Biochemist: A phenylalanine flanked by acidic residues marks this site on the D-alanyl carrier protein from Niallia. The binder is a nanobody.

The target is MDFKEKVLQVIAEVCQDDVVKEELDLDLFDSGIIDSFGTVELLFQFDDQLNITVPITEFDRDTWNTPNAIVDRLNELK

The starting binder is EVQLLESGGGEVQPGGSLRLSCAASGFTISDYRTSWYRQAPGKQREWVSTINKRGLILYAESVKGRFTISRDNAKNTLYLQMSSLRAEDTAVYYCAKALGPGARLYNPDNLYWGQGTLVTVKP

Modelled complex:
Amino acid sequence: MDFKEKVLQVIAEVCQDDVVKEELDLDLFDSGIIDSFGTVELLFQFDDQLNITVPITEFDRDTWNTPNAIVDRLNELK
Amino acid sequence: EVQLLESGGGEVQPGGSLRLSCAASGFTISDYRTSWYRQAPGKQREWVSTINKRGLILYAESVKGRFTISRDNAKNTLYLQMSSLRAEDTAVYYCAKALGPGARLYNPDNLYWGQGTLVTVKP
């Protein structure tokens, strides 16, 4: 499984919705797909499953807002 | 057998401090996500803070800057240092261990729970 596929799987598991693997430019926060703990869970899952620690000060709803954006940002940090 | 034994709760004045402890047995505390949750009277249990295997720490917005999670691997113990306490921090505080590395914070059925320790911040 390549890196992008791994990231999309993690996002889908956190969101409990496979649409994130199809709608790669869907805003996850504006659409309401990520619930009240979604961001926190996402950061823990990136660290737990991908060994990527996202600094909380770098996580931003405006620039980490879509599956594609998240993949791009994680590629910069890996 | 997994056990989580919370202690350190009590009554405190507003602005005061308390340190909660959670003694773990049956597993190595640094190998799992471990968390503090709290439940105020008449409210749903809410997440407070988590530290994971690699040492990533996150806090609920309501406690950020006032509470500090930590662990002591030699004592196999999780801590919550609480400061600048407010009346709204009154709750039973629970220590929790994830069932496995992928266990979600949102699903309480995927956590092992302690018995809880009561923190009362006087009005």
């Amino acid at each position: 499984m390549d890196f992008k596929e791994k990231v999309l799987q993690v996002i889908a598991e956190v969101c409990q919705d496979d649409v994130v693997k199809e709608e790669l430019d869907l805003d996850l926060f504006d659409s309401g797909i990520i619930d009240s703990f979604g961001t926190v869970e996402l950061l823990f899952q990136f660290d737990d499953q991908l060994n990527i620690t996202v600094p909380i000060t770098e996580f931003d709803r405006d620039t980490w807002n879509t599956p594609n954006a998240i993949v791009d940002r994680l590629n910069e940090l890996k | 057998e997994v056990q989580l034994l919370e202690s350190g709760g009590g009554e405190v004045q507003p602005g005061g401090s308390l340190r909660l402890s959670c003694a773990a047995s049956g597993f190595t505390i640094s190998d799992y996500r471990t968390s503090w949750y709290r439940q105020a009277p008449g409210k749903q249990r809410e997440w407070v803070s988590t530290i994971n295997k690699r040492g990533l720490i996150l806090y609920a917005e309501s406690v950020k800057g006032r509470f500090t999670i930590s662990r002591d691997n030699a004592k196999n113990t999780l801590y919550l240092q609480m400061s600048s306490l407010r009346a709204e921090d009154t709750a039973v505080y629970y220590c929790a261990k994830a069932l496995g590395p992928g266990a979600r914070l949102y699903n309480p059925d995927n956590l092992y729970w302690g018995q809880g320790t009561l923190v009362t911040v006087k009005p």

Structural biologist: That is target Phe44, on a helix with Glu41, Asp47 and Asp48. All structures and outcomes here are computed, with no experimental check. Substitutions are always in the nanobody, numbered sequentially rather than by an antibody scheme, and each variant is compared with the baseline, the best design so far.

Biochemist: Take N52R with Y106F. In the binder, CDR2's Asn52 touches target Phe44 and hydrogen-bonds to Asp47 and Asp48, while CDR3's Tyr106 bonds to the target backbone at Phe37 and Gly38. What happens to binding?

Structural biologist: It is predicted to fall sharply, with no reliable pose. Arginine may crowd the helix, but the two effects cannot be separated.

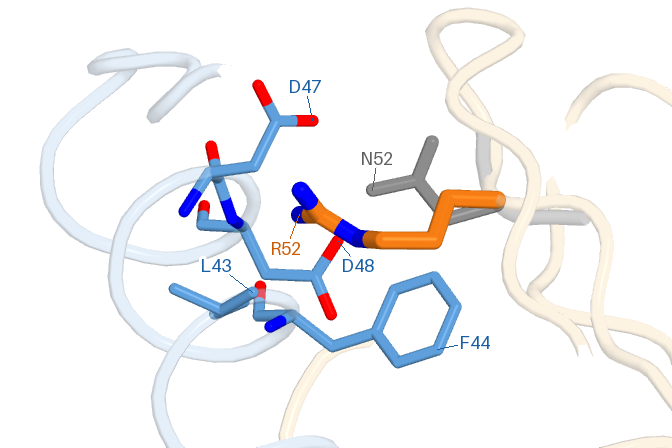
N52R overlaid on the earlier pose, with the old side chain gray, the new one orange, and target Phe44, Asp47 and Asp48 blue. Each close-up shows one of several predicted models, with close polar atoms joined by dashes; only those that persist from model to model count as bonds in the text.

Biochemist: R104H comes with Y106R. Binder Arg104 reaches target Glu13, Val14, Gln16 and Glu41, and binder Tyr106 rests on target Phe37. Enhancing, reducing or neutral?

Structural biologist: Neutral, as modelled. Histidine keeps target Glu13 and Val14, while the new arginine retains Phe37 and forms a salt bridge with Asp35. Gains may offset losses.

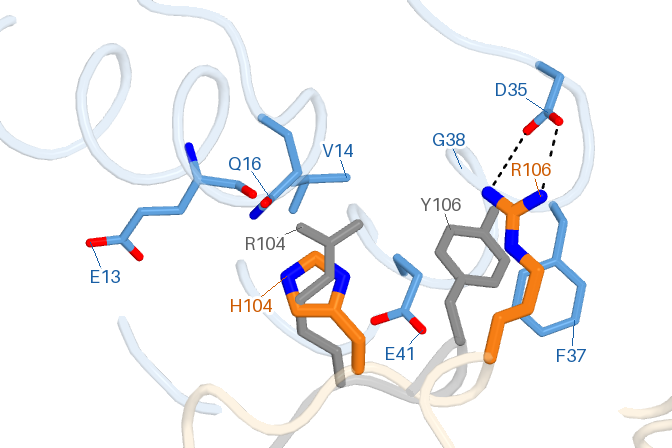
R104H and Y106R with target Glu13, Val14, Asp35 and Phe37.

Biochemist: N52L removes the polar group facing the target's aspartates, and L58Y replaces a leucine against target Val40, Leu43, Phe44 and Ile56. Better or worse?

Structural biologist: Worse in the prediction, and the placement is uncertain. Leucine cannot make asparagine's side-chain hydrogen bonds, and tyrosine may overfill the hydrophobic patch.

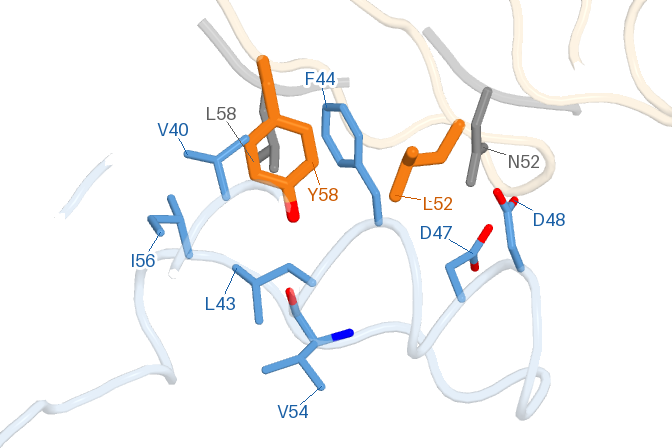
L58Y and N52L with target Val40, Leu43, Phe44 and Asp47.

Biochemist: Binder Thr50 touches target Phe44, and binder Gly102 bonds through its backbone to target Gln45. Is binding lower or higher after T50Y with G102N?

Structural biologist: Predicted binding is much lower, without a dependable pose. Perhaps a ring cannot fit where threonine sits.

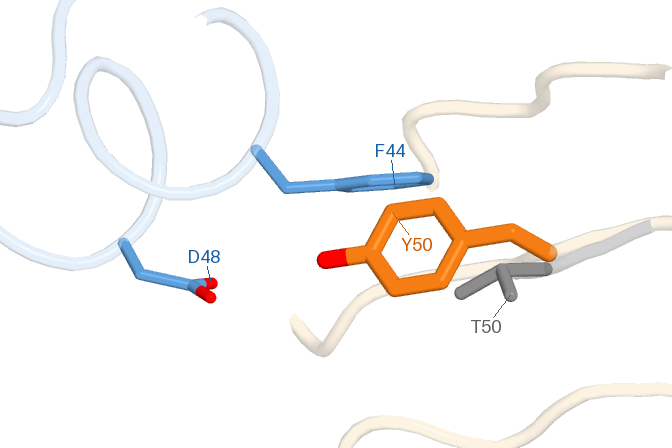
T50Y on the earlier pose, beside target Phe44 and Asp48.

Biochemist: What follows from N52H with Y106F, changing the hydrogen-bond donors to the target's aspartates and its backbone around Phe37?

Structural biologist: Greatly reduced binding is expected, and no clear arrangement emerges. Histidine may be too bulky there, though neither substitution is isolated.

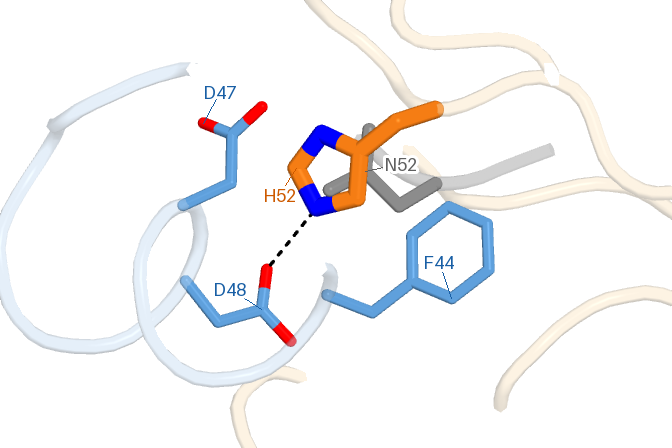
N52H with target Phe44, Asp47 and Asp48.

Biochemist: In CDR1, binder Arg33 forms salt bridges with target Glu41 and Asp48 and lies against Phe44. How would you classify R33L?

Structural biologist: As affinity-enhancing in the prediction, so it becomes the baseline. Leucine keeps Phe44 without the salt bridges, suggesting that nonpolar cover for the ring matters more here than charge pairing. Binder Ala103 and Tyr106 gain backbone hydrogen bonds to target Gln45 and Glu41, respectively, although binder Gly102 loses its bond and Leu58 loses some packing.

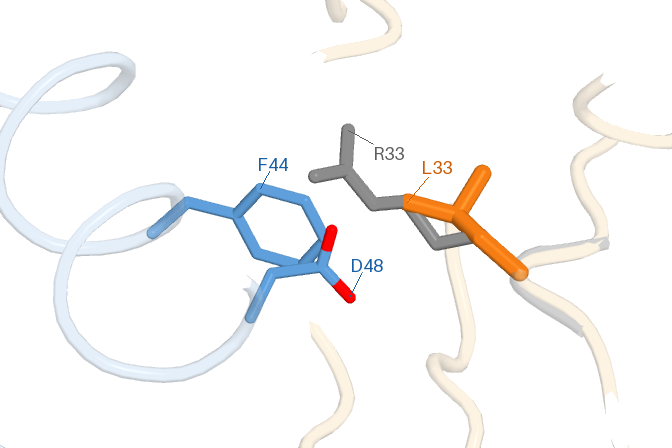
R33L by target Phe44 and Asp48, with the old binder laid onto the new pose.

Biochemist: N52D changes the amide bonded to target Asp47 and Asp48, and L56Y replaces a CDR2 leucine lying on Phe44 and Asp47. Better or worse than this baseline?

Structural biologist: Far worse, by prediction, with no trustworthy pose. The added carboxylate probably repels the aspartates, and tyrosine may add crowding.

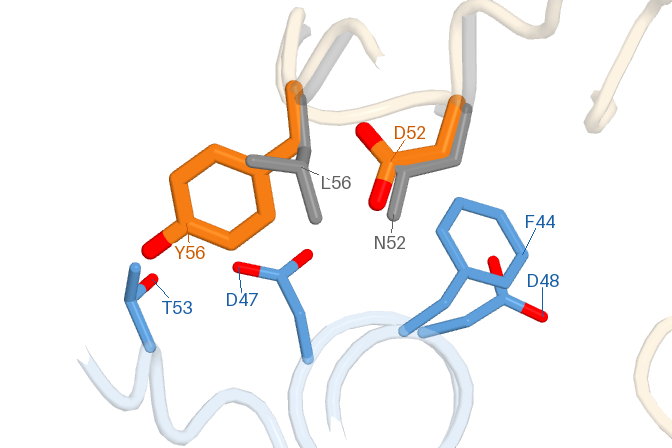
L56Y and N52D on the earlier pose, near target Phe44, Asp47 and Asp48.

Biochemist: Binder Lys53 has no steady partner, while Tyr106 now lies over target Phe37, Val40 and Glu41. Does K53R with Y106F lower or raise binding?

Structural biologist: It lowers predicted binding greatly and leaves the pose unresolved. Both changes are conservative, and the contacts don't explain the loss.

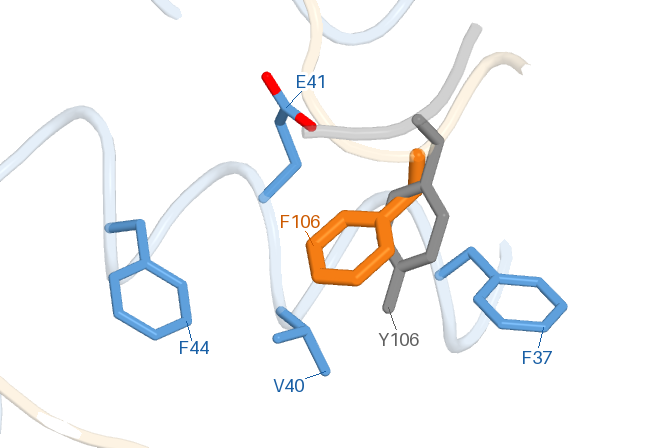
Y106F with target Phe37, Val40 and Glu41.

Biochemist: Binder Arg54 forms a salt bridge with target Asp47 and touches Asn51; binder Gly102 only grazes target Gln45 and Gln49. What does R54G with G102R do?

Structural biologist: Computed binding drops steeply, with no settled placement. Losing the long side chain at the binder's 54 could cost packing, and replacing glycine could strain CDR3.

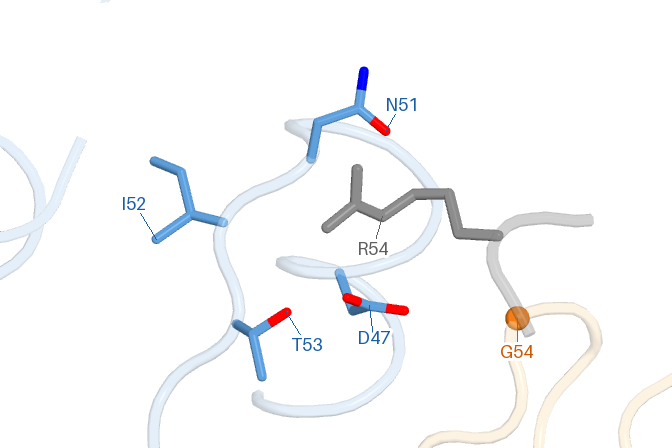
R54G with target Asp47, Asn51 and Thr53.

Biochemist: Classify N52S with R104L. The asparagine still meets target Phe44, Asp47 and Asp48, and the arginine reaches Gln16 and the backbone of Glu13.

Structural biologist: Strongly affinity-enhancing, as computed, and both enter the baseline. Serine fits against target Phe44 and Asp47, hydrogen-bonding to the latter, while leucine lies along Glu41 and Gln45. Binder Leu33 and Lys53 gain packing on target Asp48, though binder Arg54 loses its salt bridge. The smaller serine may let CDR2 settle more snugly, and leucine may suit the carbon stems of its polar partners.

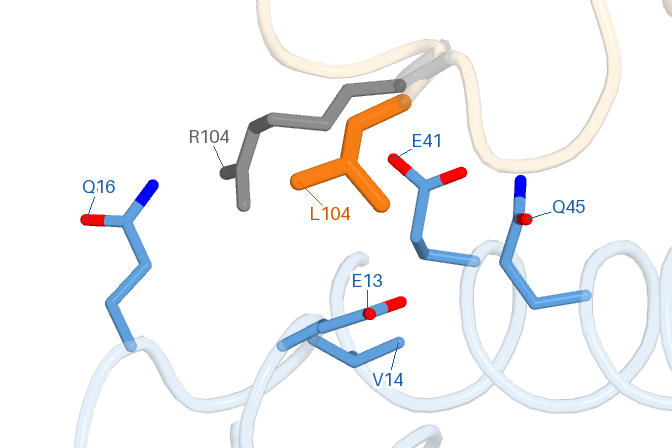
R104L with target Glu13, Gln16, Glu41 and Gln45.

Biochemist: L104R alone restores arginine where leucine touches target Glu41 and Gln45. Better or worse?

Structural biologist: Worse, in the model. Arginine regains the bond to target Glu13's backbone and touches Glu41, but misses Gln45. This isolates a preference for leucine, probably because it packs better along the helix.

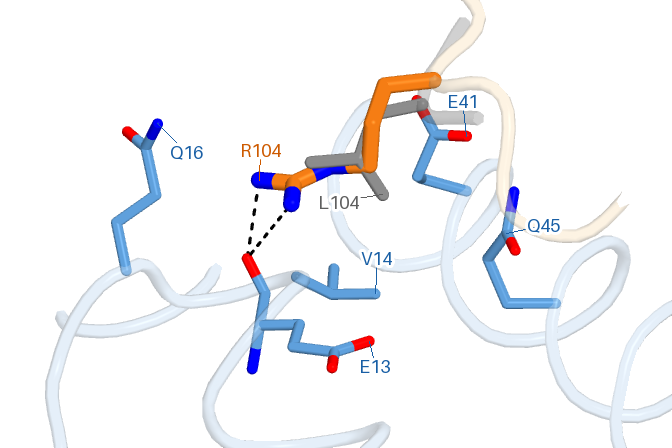
L104R with target Glu13, Glu41 and Gln45.

Biochemist: Now L104R replaces that same leucine alongside P101Y, whose proline just brushes target Asp48. Lower or higher?

Structural biologist: Much lower predicted binding. Tyrosine rests on target Asp48, and arginine meets Glu13 and Glu41. The drop exceeds that for L104R alone, so proline may help shape CDR3.

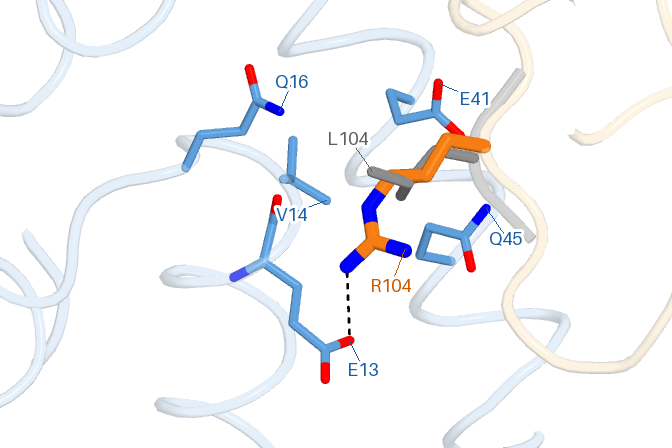
L104R near target Glu13, Val14, Glu41 and Gln45.

Biochemist: Binder Leu56 now covers target Leu43, Phe44, Asp47 and Thr53, and binder Ala103 bonds through its backbone to target Gln45. What is the consequence of L56P with A103R?

Structural biologist: Severely reduced binding is predicted, with no convincing pose. Proline could sacrifice that broad packing and distort CDR2, though arginine may contribute.

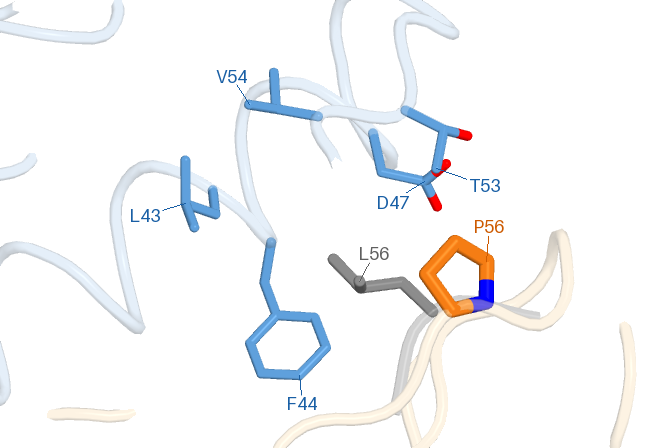
L56P with target Leu43, Phe44, Asp47 and Thr53.

Biochemist: How do you class S52N with L56I, replacing the serine bonded to target Asp47 and that same broadly packed leucine?

Structural biologist: Strongly affinity-reducing, as modelled. Asparagine still bonds to target Asp47, but isoleucine keeps only Phe44 and Asp47. The pose shifts, and the binder's framework Trp47 leaves target Phe37 and Val40. Small shape changes here seem able to unseat other contacts.

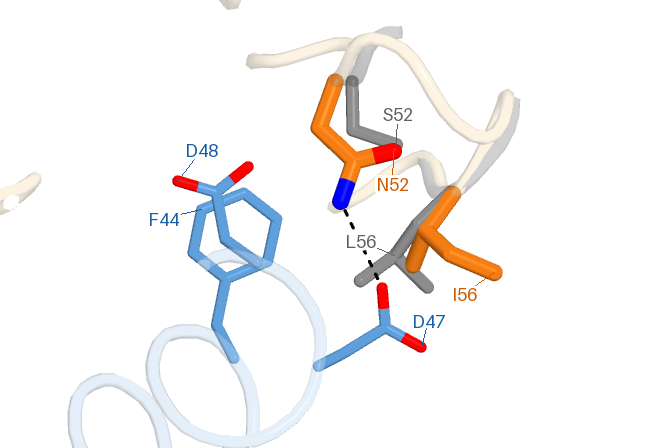
L56I and S52N by target Phe44, Asp47 and Asp48, with the old binder laid onto the new pose.

Biochemist: Binder Gly100 skims target Asp48, to which binder Gly102 now makes a backbone hydrogen bond. Is G100R with G102N better or worse?

Structural biologist: Predicted to be far worse. Arginine finds no steady partner, while asparagine keeps the bond and touches target Gln49. Binder Arg54 regains its salt bridge, but Leu33 and Lys53 each lose a contact with target Asp48. The loop may need glycine's conformational freedom.

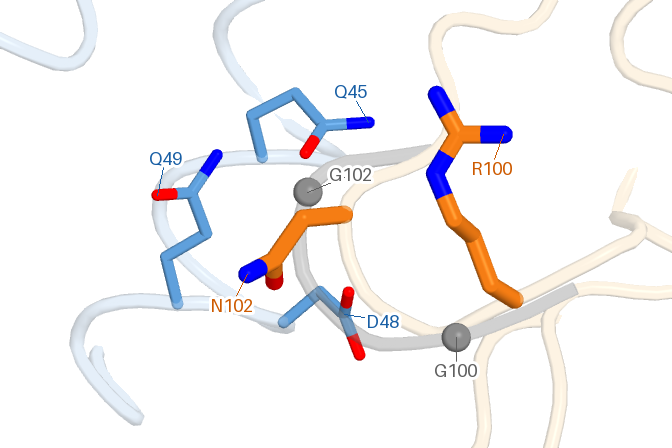
G102N and G100R with target Gln45, Asp48 and Gln49.

Biochemist: R54E replaces an arginine touching target Asp47 and bonded to Asn51 and Thr53; G102I replaces the glycine bonded to Asp48. Does binding fall or rise?

Structural biologist: It is expected to fall a long way, and the geometry is uncertain. Glutamate may repel target Asp47, and branched isoleucine may restrict the loop.

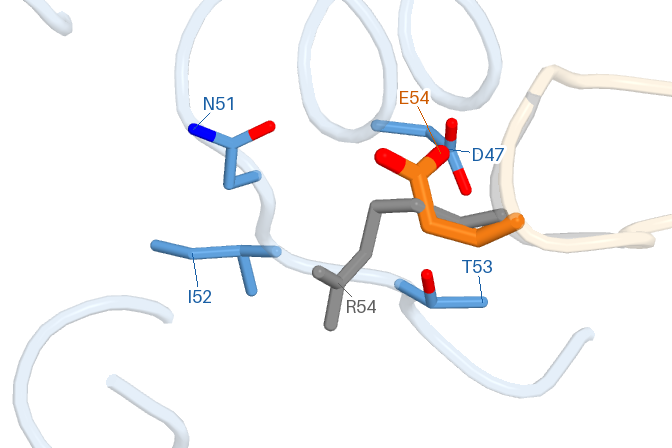
R54E on the earlier pose, near target Asp47, Asn51 and Thr53.

Biochemist: Summarise S52Y, at the serine tucked against target Phe44 and Asp47.

Structural biologist: Greatly reduced predicted binding, with no credible pose. As a lone substitution, it supports the inference that this position has little room.

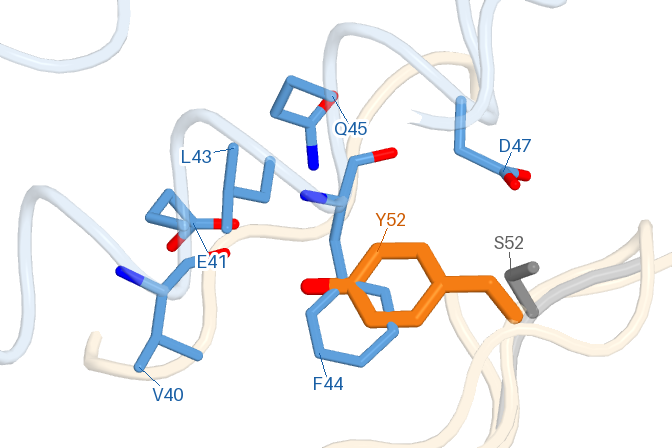
S52Y on the earlier pose, near target Leu43, Phe44 and Asp47.

Biochemist: Consider L58I with Y106F. The leucine contacts target Val40, Leu43, Phe44 and Ile56; the tyrosine touches Phe37 and bonds through its backbone to Glu41. Enhancing, reducing or neutral?

Structural biologist: Enhancing, by prediction, and both join the baseline. Isoleucine keeps the same partners. Phenylalanine retains the backbone bond and spreads over target Phe37, Val40 and Glu41, although binder Trp47 and Leu105 lose touch with Phe37. The pair may fit this largely nonpolar surface better, but neither earns the credit alone.

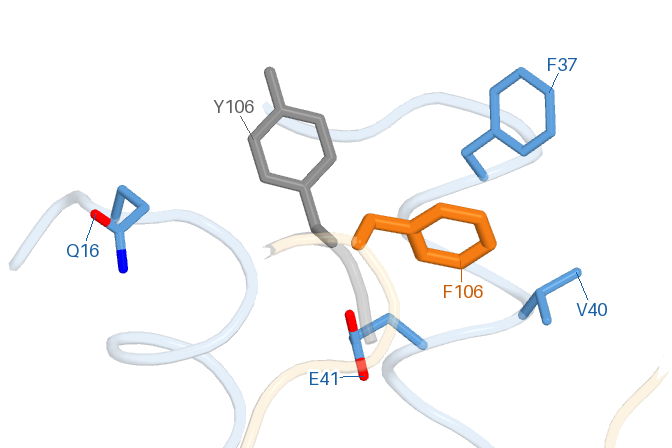
Y106F with target Gln16, Phe37, Val40 and Glu41.

Biochemist: Binder Thr50 and Ser52 both touch target Phe44, and the serine bonds to Asp47. Is binding lower or higher after T50F with S52H?

Structural biologist: Far lower, as computed, with no well-defined placement. Two added rings probably crowd target Phe44.

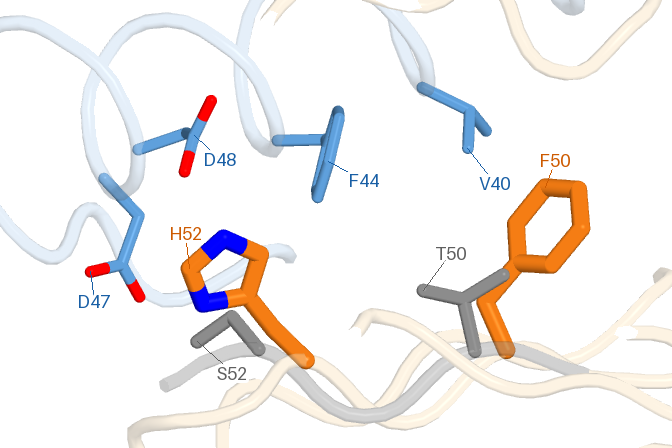
S52H and T50F with target Val40, Phe44, Asp47 and Asp48.

Biochemist: Which design comes out best overall?

Structural biologist: The one carrying R33L, N52S, L58I, R104L and Y106F. It has a confidently modelled interface and is predicted to bind far better than the start.

Its sequence is EVQLLESGGGEVQPGGSLRLSCAASGFTISDYLTSWYRQAPGKQREWVSTISKRGLIIYAESVKGRFTISRDNAKNTLYLQMSSLRAEDTAVYYCAKALGPGALLFNPDNLYWGQGTLVTVKP

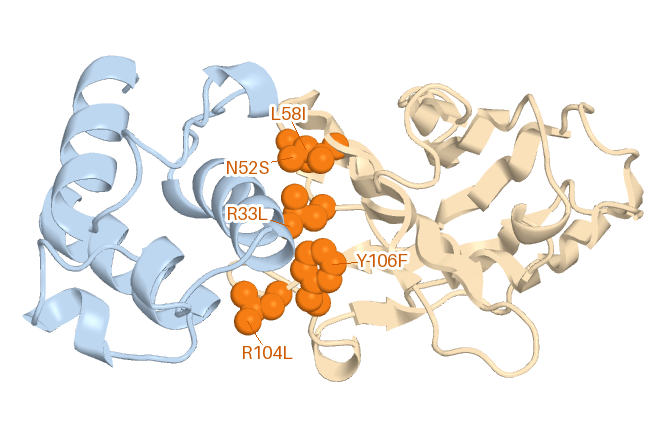
The final complex, with the target pale blue, the binder pale orange and side chains that differ from the start as orange spheres.

Biochemist: What does this target want from a binder?

Structural biologist: The predictions favor close, largely nonpolar packing around target Phe44, supplied by binder Leu33, Leu56, Ile58 and Leu105, with small side chains at Thr50 and Ser52, the latter hydrogen-bonding to target Asp47. Binder Leu104 lies along target Glu41 and Gln45, which also hydrogen-bond to the CDR3 backbone, and the binder's aromatic Phe106 covers target Phe37 and Val40. Long basic side chains fit at binder Lys53 and Arg54, beside the aspartates and the following target loop.

They disfavor bulk at binder positions 50 and 52. Paired substitutions also caution, less directly, against acids facing the aspartates and against replacing binder Leu56 or the glycines and proline at 100 to 102. And although the site is acidic, leucine is predicted to serve better than arginine at binder positions 33 and 104.